Q: The target is a phage tail protein from Hyphomicrobiales, possibly a single domain of it: MMRDLASNIAVRPVIVPAANADLGSTPLVGTVIDGLGFNSLVYAIVLGTLSDADASYTVAIEESDAAGTGFTAVDDKYLTGTEAVAGFDFTDDGETRKLGYRGSKRYTRLTITPTGADSGNSPIAAIAILGNPAVAPVT

The starting minibinder is: SILEELIDYPDELIEQLGASRELREEFEEIKKEYEEYKKNPSDEKEQRLADKLIDLIIKIIQDWFKRQAREQRRRRRKKKHQ

Folding the sequences together gives this model.
């Protein structure tokens, strides 16, 4: 029986790949991620060619006990990869940014908010990587 | 298992976004490794497969973004000249 037990690993879409032309200041709001059944969560943000040199993008993660309401900012002490929350711009095209969540809320949501993306593309996608490490899940 | 859902996700992405021959061949190798995993499961094999699948998903998205950048430059040039 022990050899039939395996750790859980899942990937969920968060922000669907799209060119996102002329976003202006329109936020890209990720799909709400249900963390039930997993003890680790990492968001991976995949960047294409960000073609508006005047645009900048901020990254936020929110948490809630409910799927549809009550989202509030995650305290930085419950995040890993703090460079991810610093945001990005056209100099970061082609990069993948990772941001870990180690809070206790069931639901999280990633939002990427552009500023000045008035003329160009914002090819930004995101996935969530959920896991339960088999041997020492927390250190 | 969660690997059963994860192993199918690249097919969904390839249907929607397309993929290069090299990425499709990479997926075929991963599927062969998945068949071996099912015969003799282990946590190490599961983690290795999951890591490969996640990397492939990111590569498929990146490849699509490169193709879209070429198309969007074409559209922007047409708008400027018209």
């Amino acid at each position: 029986m022990m050899r039939d037990l395996a750790s859980n690993i899942a990937v969920r879409p968060v922000i669907v790949p799209a060119a996102n032309a002329d976003l202006g200041s329109t936020p890209l709001v990720g799909t709400v991620i249900d963390g039930l059944g997993f003890n680790s969560l990492v968001y991976a943000i995949v960047l294409g060619t960000l073609s508006d040199a005047d645009a900048s993008y901020t990254v936020a993660i929110e948490e809630s006990d409910a799927a549809g309401t009550g989202f509030t900012a995650v305290d930085d002490k419950y995040l890993t990869g703090t460079e991810a929350v610093a945001g990005f711009d056209f100099t970061d095209d082609g990069e993948t940014r990772k941001l870990g969540y180690r809070g206790s809320k069931r639901y999280t949501r990633l939002t990427i908010t552009p500023t000045g993306a008035d003329s160009g593309n914002s090819p930004i996608a995101a996935i969530a990587i959920l896991g339960n490490p088999a041997v020492a899940p927390v250190t | 298992s969660i690997l059963e859902e994860l192993i199918d996700y690249p097919d969904e992405l390839i249907e929607q976004l397309g993929a290069s021959r090299e990425l499709r061949e990479e997926f075929e190798e991963i599927k062969k490794e998945y068949e071996e995993y099912k015969k003799n499961p282990s946590d190490e094999k599961e983690q290795r497969l999951a890591d490969k699948l996640i990397d492939l998903i990111i590569k498929i998205i990146q490849d699509w973004f490169k193709r879209q950048a070429r198309e969007q430059r074409r559209r922007r040039r047409k708008k400027k000249h018209q």

A: All structures and changes in binding described here are computed predictions, not measurements.

Q: The first trial is I2P+Y9L, in the binder's first helix. I2 rests against target N8, I9 and A10, and Y9 against target V11 and P13. What happens?

A: Predicted affinity is much lower. P2 only grazes target N8 and I9, L9 keeps V11 alone, and binder E5 loses its salt bridge to target R12. Binder Q72 gains a hydrogen bond to target N121. The first helix's thinner contacts may matter, but neither swap can be singled out.

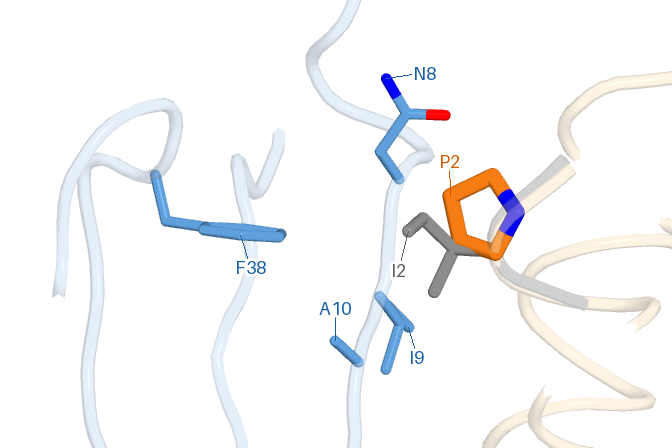
I2P beside target N8, I9, A10 and F38, with the old side chain gray, the new one orange and target residues blue. Throughout, dashed lines are the polar contacts of just the one model drawn; the discussion ignores those that don't recur across predictions.

Q: What about Y37W+Q62N? Y37, in the second helix, has no lasting target contact, while Q62, in the third, brushes target V46, G94 and T96.

A: The pair is predicted to bind far worse. W37 stays off the target, and the shorter N62 skims V46, L47 and G94. Binder Y9 and L17 lose target P13 and P17, respectively, but these small changes hardly explain so large a drop.

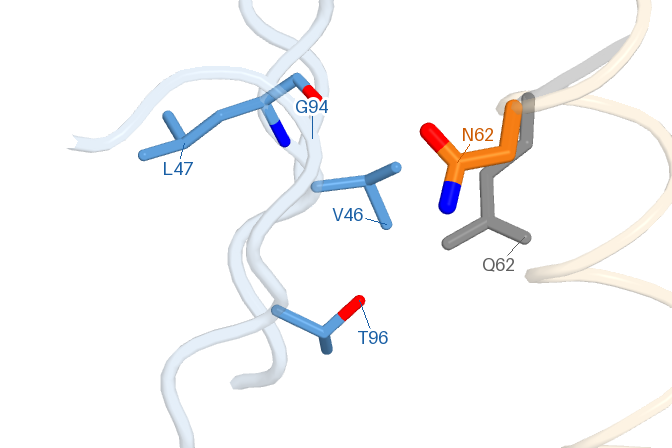
Q62N near target V46, L47, G94 and T96.

Q: I61P+F65V alters the third helix. I61 touches target P17 and V46, and F65 covers both, plus L47, G48 and P123 through A125.

A: This is predicted to impair binding severely, and the binder cannot be placed reliably. Proline tends to break a helix and valine is much smaller than phenylalanine, so either could disrupt this hydrophobic contact.

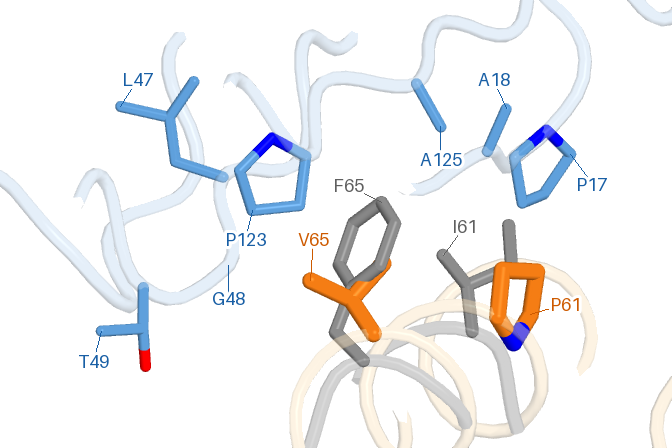
I61P+F65V laid onto the earlier design's pose, near target P17, L47, G48, P123 and A125.

Q: And Y9E+Q72D? Y9 lies against target V11 and P13, and Q72, in the third helix, just reaches target N121.

A: Predicted binding is reduced. E9 loses touch with the target, D72 still grazes N121, and binder E5's salt bridge to target R12 disappears. A carboxylate is probably a poor partner for nonpolar valine and proline, though D72 may contribute.

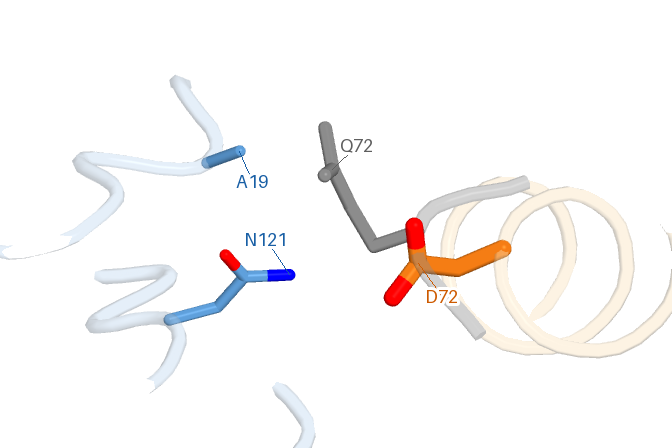
Q72D near target A19 and N121.

Q: Q62K changes the glutamine that brushes target V46, G94 and T96. How does it fare?

A: Predicted affinity is higher, making this the running best. K62 lies along V46 and hydrogen-bonds to T96 and the backbone of G94. Lysine's hydrocarbon stem and terminal amine apparently suit a nonpolar spot with acceptors beyond it. That seems to outweigh the contacts binder Y9, L17 and I54 lose with target P13, P17 and V11, respectively.

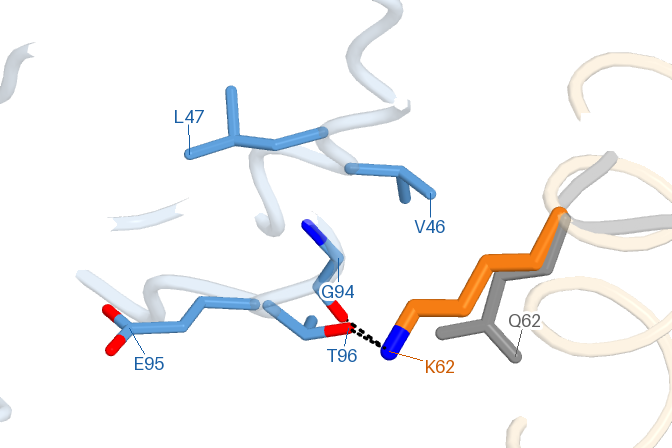
Q62K with target V46, L47, G94, E95 and T96.

Q: I61S+F65L returns to the residues covering the target patch around P17, V46 and P123. What follows?

A: The variant is predicted to bind much worse, with no trustworthy placement on the target. Serine is small and polar, and leucine lacks the broad ring. The patch probably needs more hydrophobic cover, even when no proline is introduced.

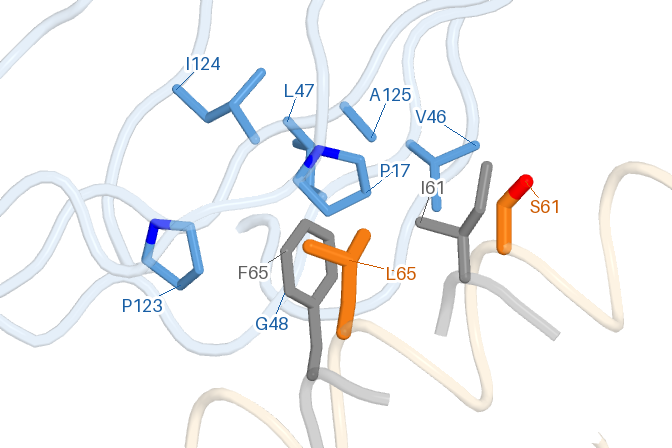
I61S+F65L by target P17, V46, L47, G48, P123 and A125.

Q: Next is I2P+E46M. In the running best, I2 touches target S7 and N8, and E46, in the third helix, only grazes target S7.

A: Predicted binding is improved, and both swaps are carried forward. M46 settles against S7, P2 lightly touches target N8 and I9, and binder I54 regains target V11. Uncharged, flexible methionine may fit more closely than glutamate, though its effect is not isolated. Proline is evidently tolerable here at the helix's start.

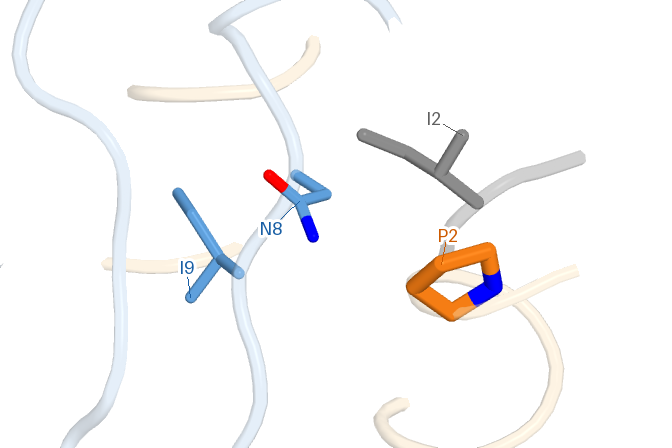
I2P near target N8 and I9, with the old binder laid onto the new pose.

Q: What does L6K do? L6, in the first helix, sits against target V11.

A: It is predicted to impair binding. The binder repositions, with K6 touching target A10 and making a backbone-to-backbone hydrogen bond with V11. Binder Y37 and M46 pick up target S7 and N8, respectively, but binder A50 and I54 lose target I9 and V11. Leucine probably helps seat the binder on this hydrophobic strand.

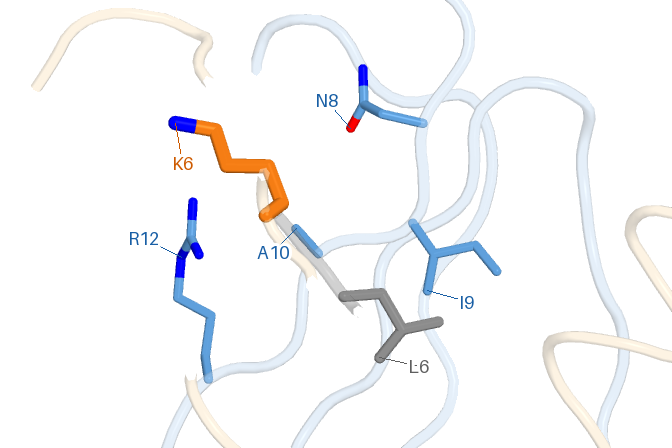
L6K near target N8, I9, A10 and R12, with the old binder laid onto the new pose.

Q: And L6R+D43E? L6 touches target V11, while D43, in the third helix, hydrogen-bonds to target S7.

A: Predicted affinity is lower. R6 has no lasting contact, E43 meets target P133, and the binder moves. Despite new contacts with target S7 and I9, binder A50, I54 and F65 lose target I9, V11 and A125, respectively. The resemblance to L6K suggests that a long, charged side chain unsettles this spot.

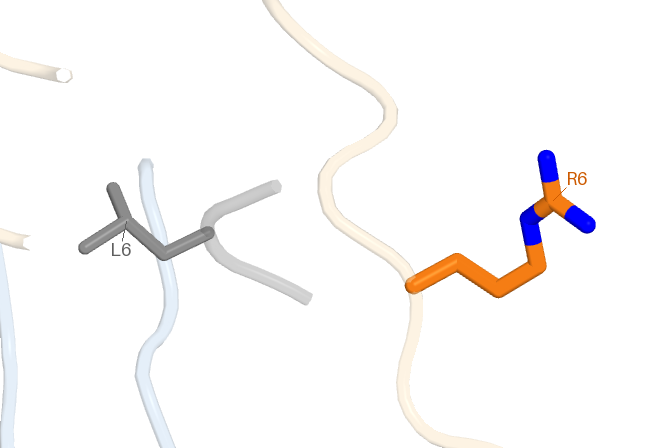
L6R, with the old binder laid onto the new pose and no target residue close enough to draw.

Q: D43S+Q72T changes two hydrogen-bonding residues: D43 now bonds to target S7, and Q72 to target N121.

A: Predicted binding is essentially unchanged, and the running best stays. S43 leaves the target and T72 only skims N121. Both bonds appear dispensable, perhaps because water can satisfy these polar groups about as well.

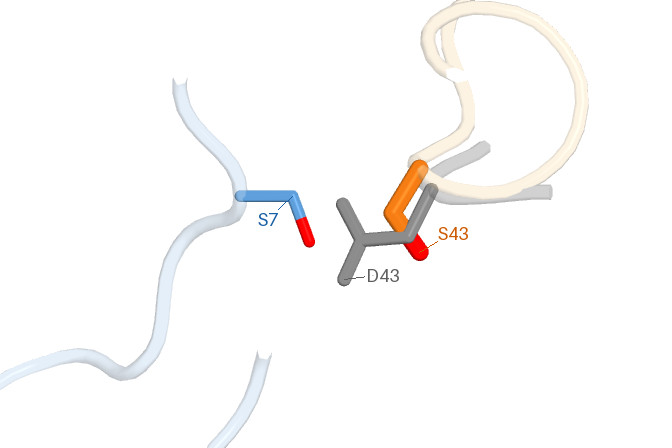
D43S beside target S7.

Q: In L6W+Y9I, both original residues touch target V11. What is the result?

A: Predicted affinity is far lower. The binder sits differently, with W6 against target I9, while binder I9 keeps target V11. Tryptophan may be too bulky for leucine's place, although the other swap could share the cost.

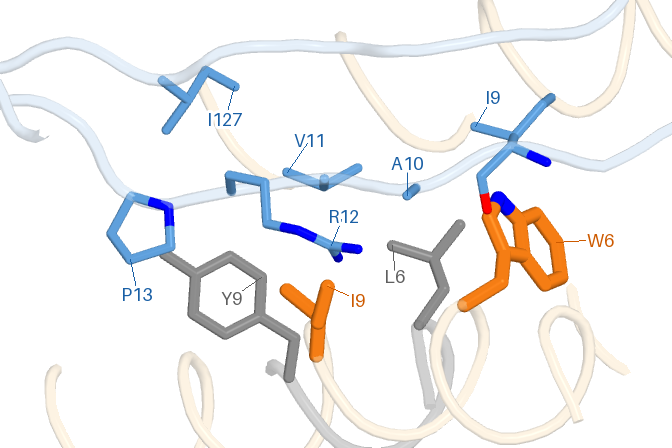
L6W+Y9I near target I9, V11, P13 and I127.

Q: How about L6F+F65D? L6 touches target V11, and F65 spans the target patch around P17, V46 and P123.

A: Predicted binding is sharply reduced. F6 keeps V11, and binder I61 gains target A125. D65 touches target G48 and T49, hydrogen-bonding to T49's side chain and backbone, but abandons the rest of the patch. Those bonds probably cannot replace the ring's buried surface, though F6 may also cost something.

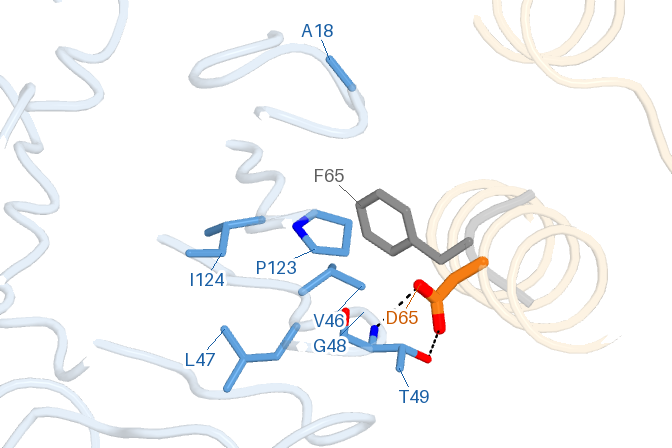
F65D with target V46, L47, G48, T49 and P123.

Q: Y9M replaces the tyrosine beside target V11. What then?

A: The design is predicted to bind worse. M9 still touches V11, so the contacts do not explain the loss. Simply being hydrophobic is apparently not enough here.

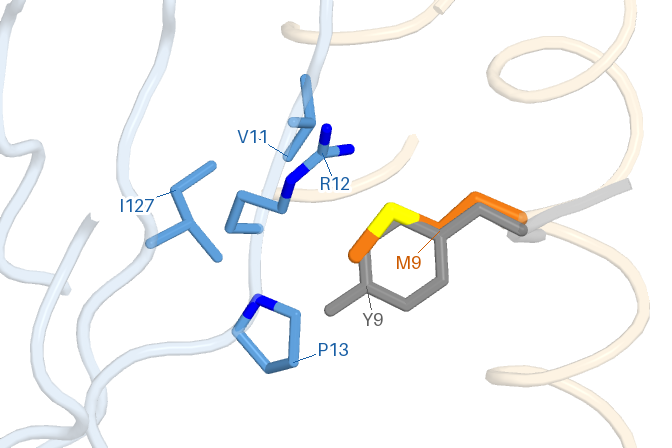
Y9M near target V11, R12, P13 and I127.

Q: Now L3F+W64Y. L3, in the first helix, makes no consistent target contact, and W64, in the third, touches target P17 and A18.

A: Together they are predicted to improve binding, and both join the running best. F3 forms a backbone-to-backbone hydrogen bond with target I9, and Y64 keeps P17. Binder P2 gains target F38, and binder E5 forms its salt bridge with target R12. The first helix may be better seated, but the new hydrogen bond does not use F3's ring, and neither swap is isolated.

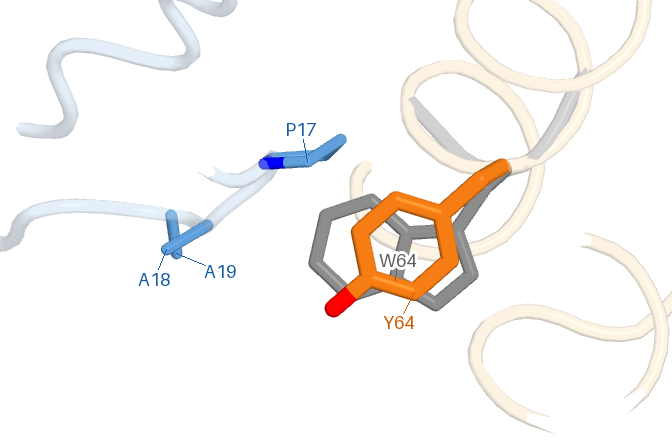
W64Y beside target P17, A18 and A19.

Q: L13Y+L49I changes leucines in the first and third helices, neither in regular contact with the target.

A: The pair is predicted to bind far worse. Y13 reaches target P17, while I49 stays away from the target. An added contact does not account for the drop; the swaps might disturb packing between the binder's own helices.

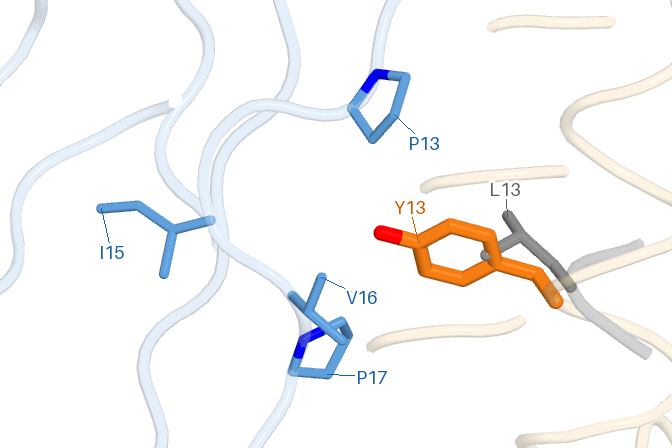
L13Y near target P13, I15, V16 and P17.

Q: What of L6I+Y34F? L6 rests on target V11, and Y34, in the second helix, is not engaged with the target.

A: Predicted affinity is lower. I6 retains V11, F34 remains unengaged, and binder P2 loses target A10. Isoleucine's branching near the backbone may fit less well, but the missing tyrosine hydroxyl could also matter.

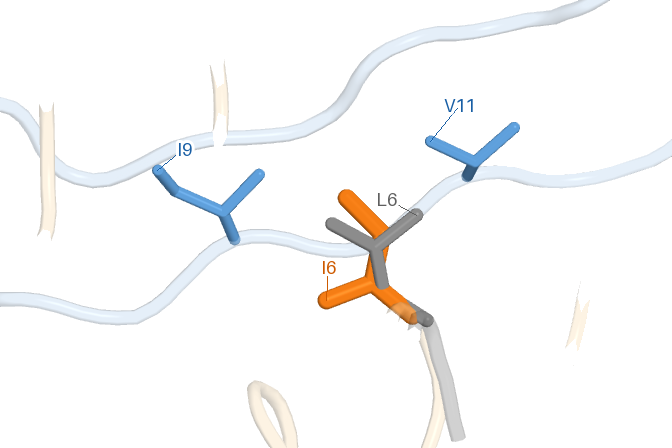
L6I beside target I9 and V11.

Q: In D43A+I57Y, D43 currently touches target A6, and I57, in the third helix, grazes target V11 and I127.

A: These swaps are predicted to impair binding. A43 skims target P133, while Y57 contacts target V46, A126 and I127 and hydrogen-bonds to A126's backbone. The binder shifts, gaining contacts with target N8, I9 and V135, but binder P2 loses target A10 and F38, and F3 loses its backbone bond. The larger tyrosine may lever the first helix out of place.

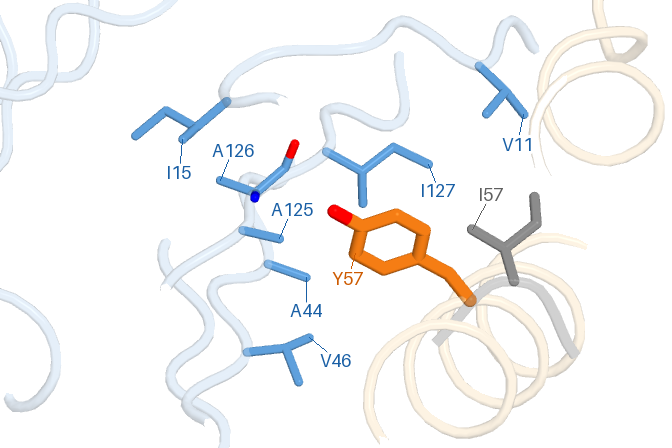
I57Y among target V11, V46, A125, A126 and I127.

Q: R75E reverses a charge late in the third helix, where R75 has no persistent target contact. Does it matter?

A: Predicted binding is about the same, so the swap is not kept. E75 is also clear of the target, which probably explains the indifference, although binder M46 loses target I9.

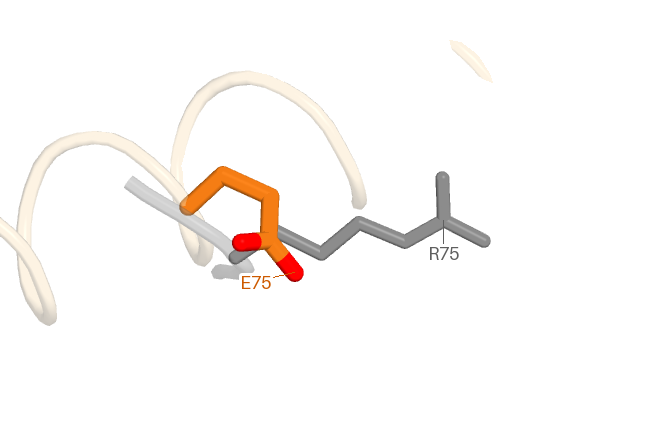
R75E, with no target residue near enough to draw.

Q: And Y9L+N40E? Y9 touches target V11, while N40, in a binder loop, stays off the target.

A: Predicted affinity holds roughly level, and the running best stands. L9 keeps V11, and E40 makes no lasting contact. A ring is thus not essential at position 9 in this setting. Since I2P is also tolerated elsewhere, the first trial's loss probably depends on the combination or the surrounding sequence.

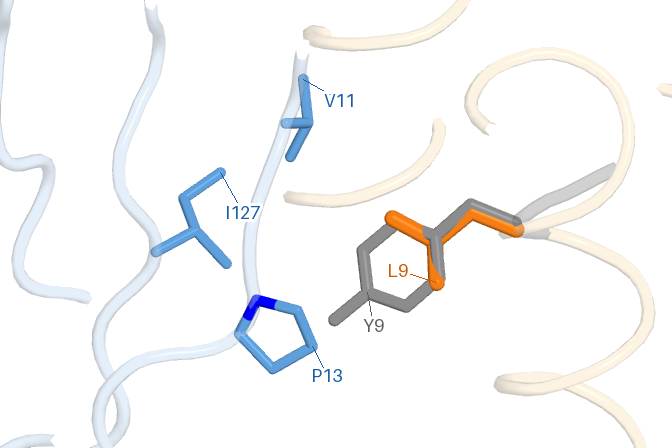
Y9L near target V11, P13 and I127.

Q: Which design is best overall?

A: The one carrying I2P+L3F+E46M+Q62K+W64Y. It is predicted to bind far better than the start, with a confidently modelled interface: SPFEELIDYPDELIEQLGASRELREEFEEIKKEYEEYKKNPSDEKMQRLADKLIDLIIKIIKDYFKRQAREQRRRRRKKKHQ

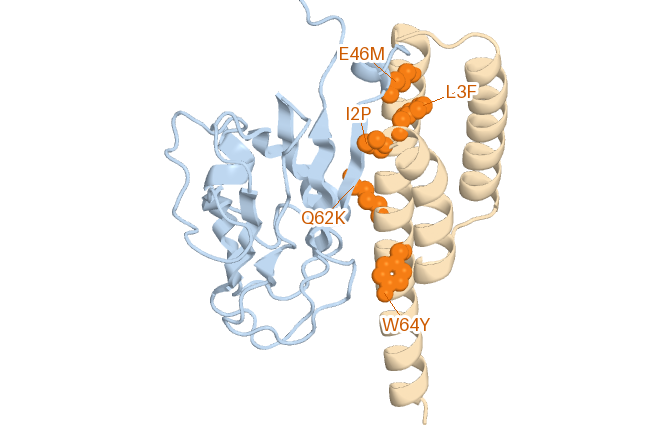
The final complex, with the target pale blue, the binder pale orange and side chains that differ from the start as orange spheres.

Q: What does this target want from a binder?

A: The predictions favor hydrophobic cover over two areas. On the target patch around P17, V46 and P123 through A125, they favor binder F65's broad ring, supported by I58 and I61, with L17 and Y64 against target P17. Beside it, binder K62 supplies a long stem and an amine for target G94 and T96, the only gain traced to a single swap.

Along the target's I9 to R12 strand, they favor leucine at binder position 6, tyrosine or possibly leucine at 9, and nonpolar A50 and I54, with E5 pairing with target R12. Binder P2, F3, M46 and Y64 are favored too, though only as members of paired swaps. Binder positions 40, 43, 72 and 75 look more forgiving.

The predictions argue against charge at binder positions 6 and 9, methionine at 9, shrinking 61 and 65 together, and probably extra bulk at 6, 13 or 57. New hydrogen bonds are not favored when they come at the expense of the existing hydrophobic fit.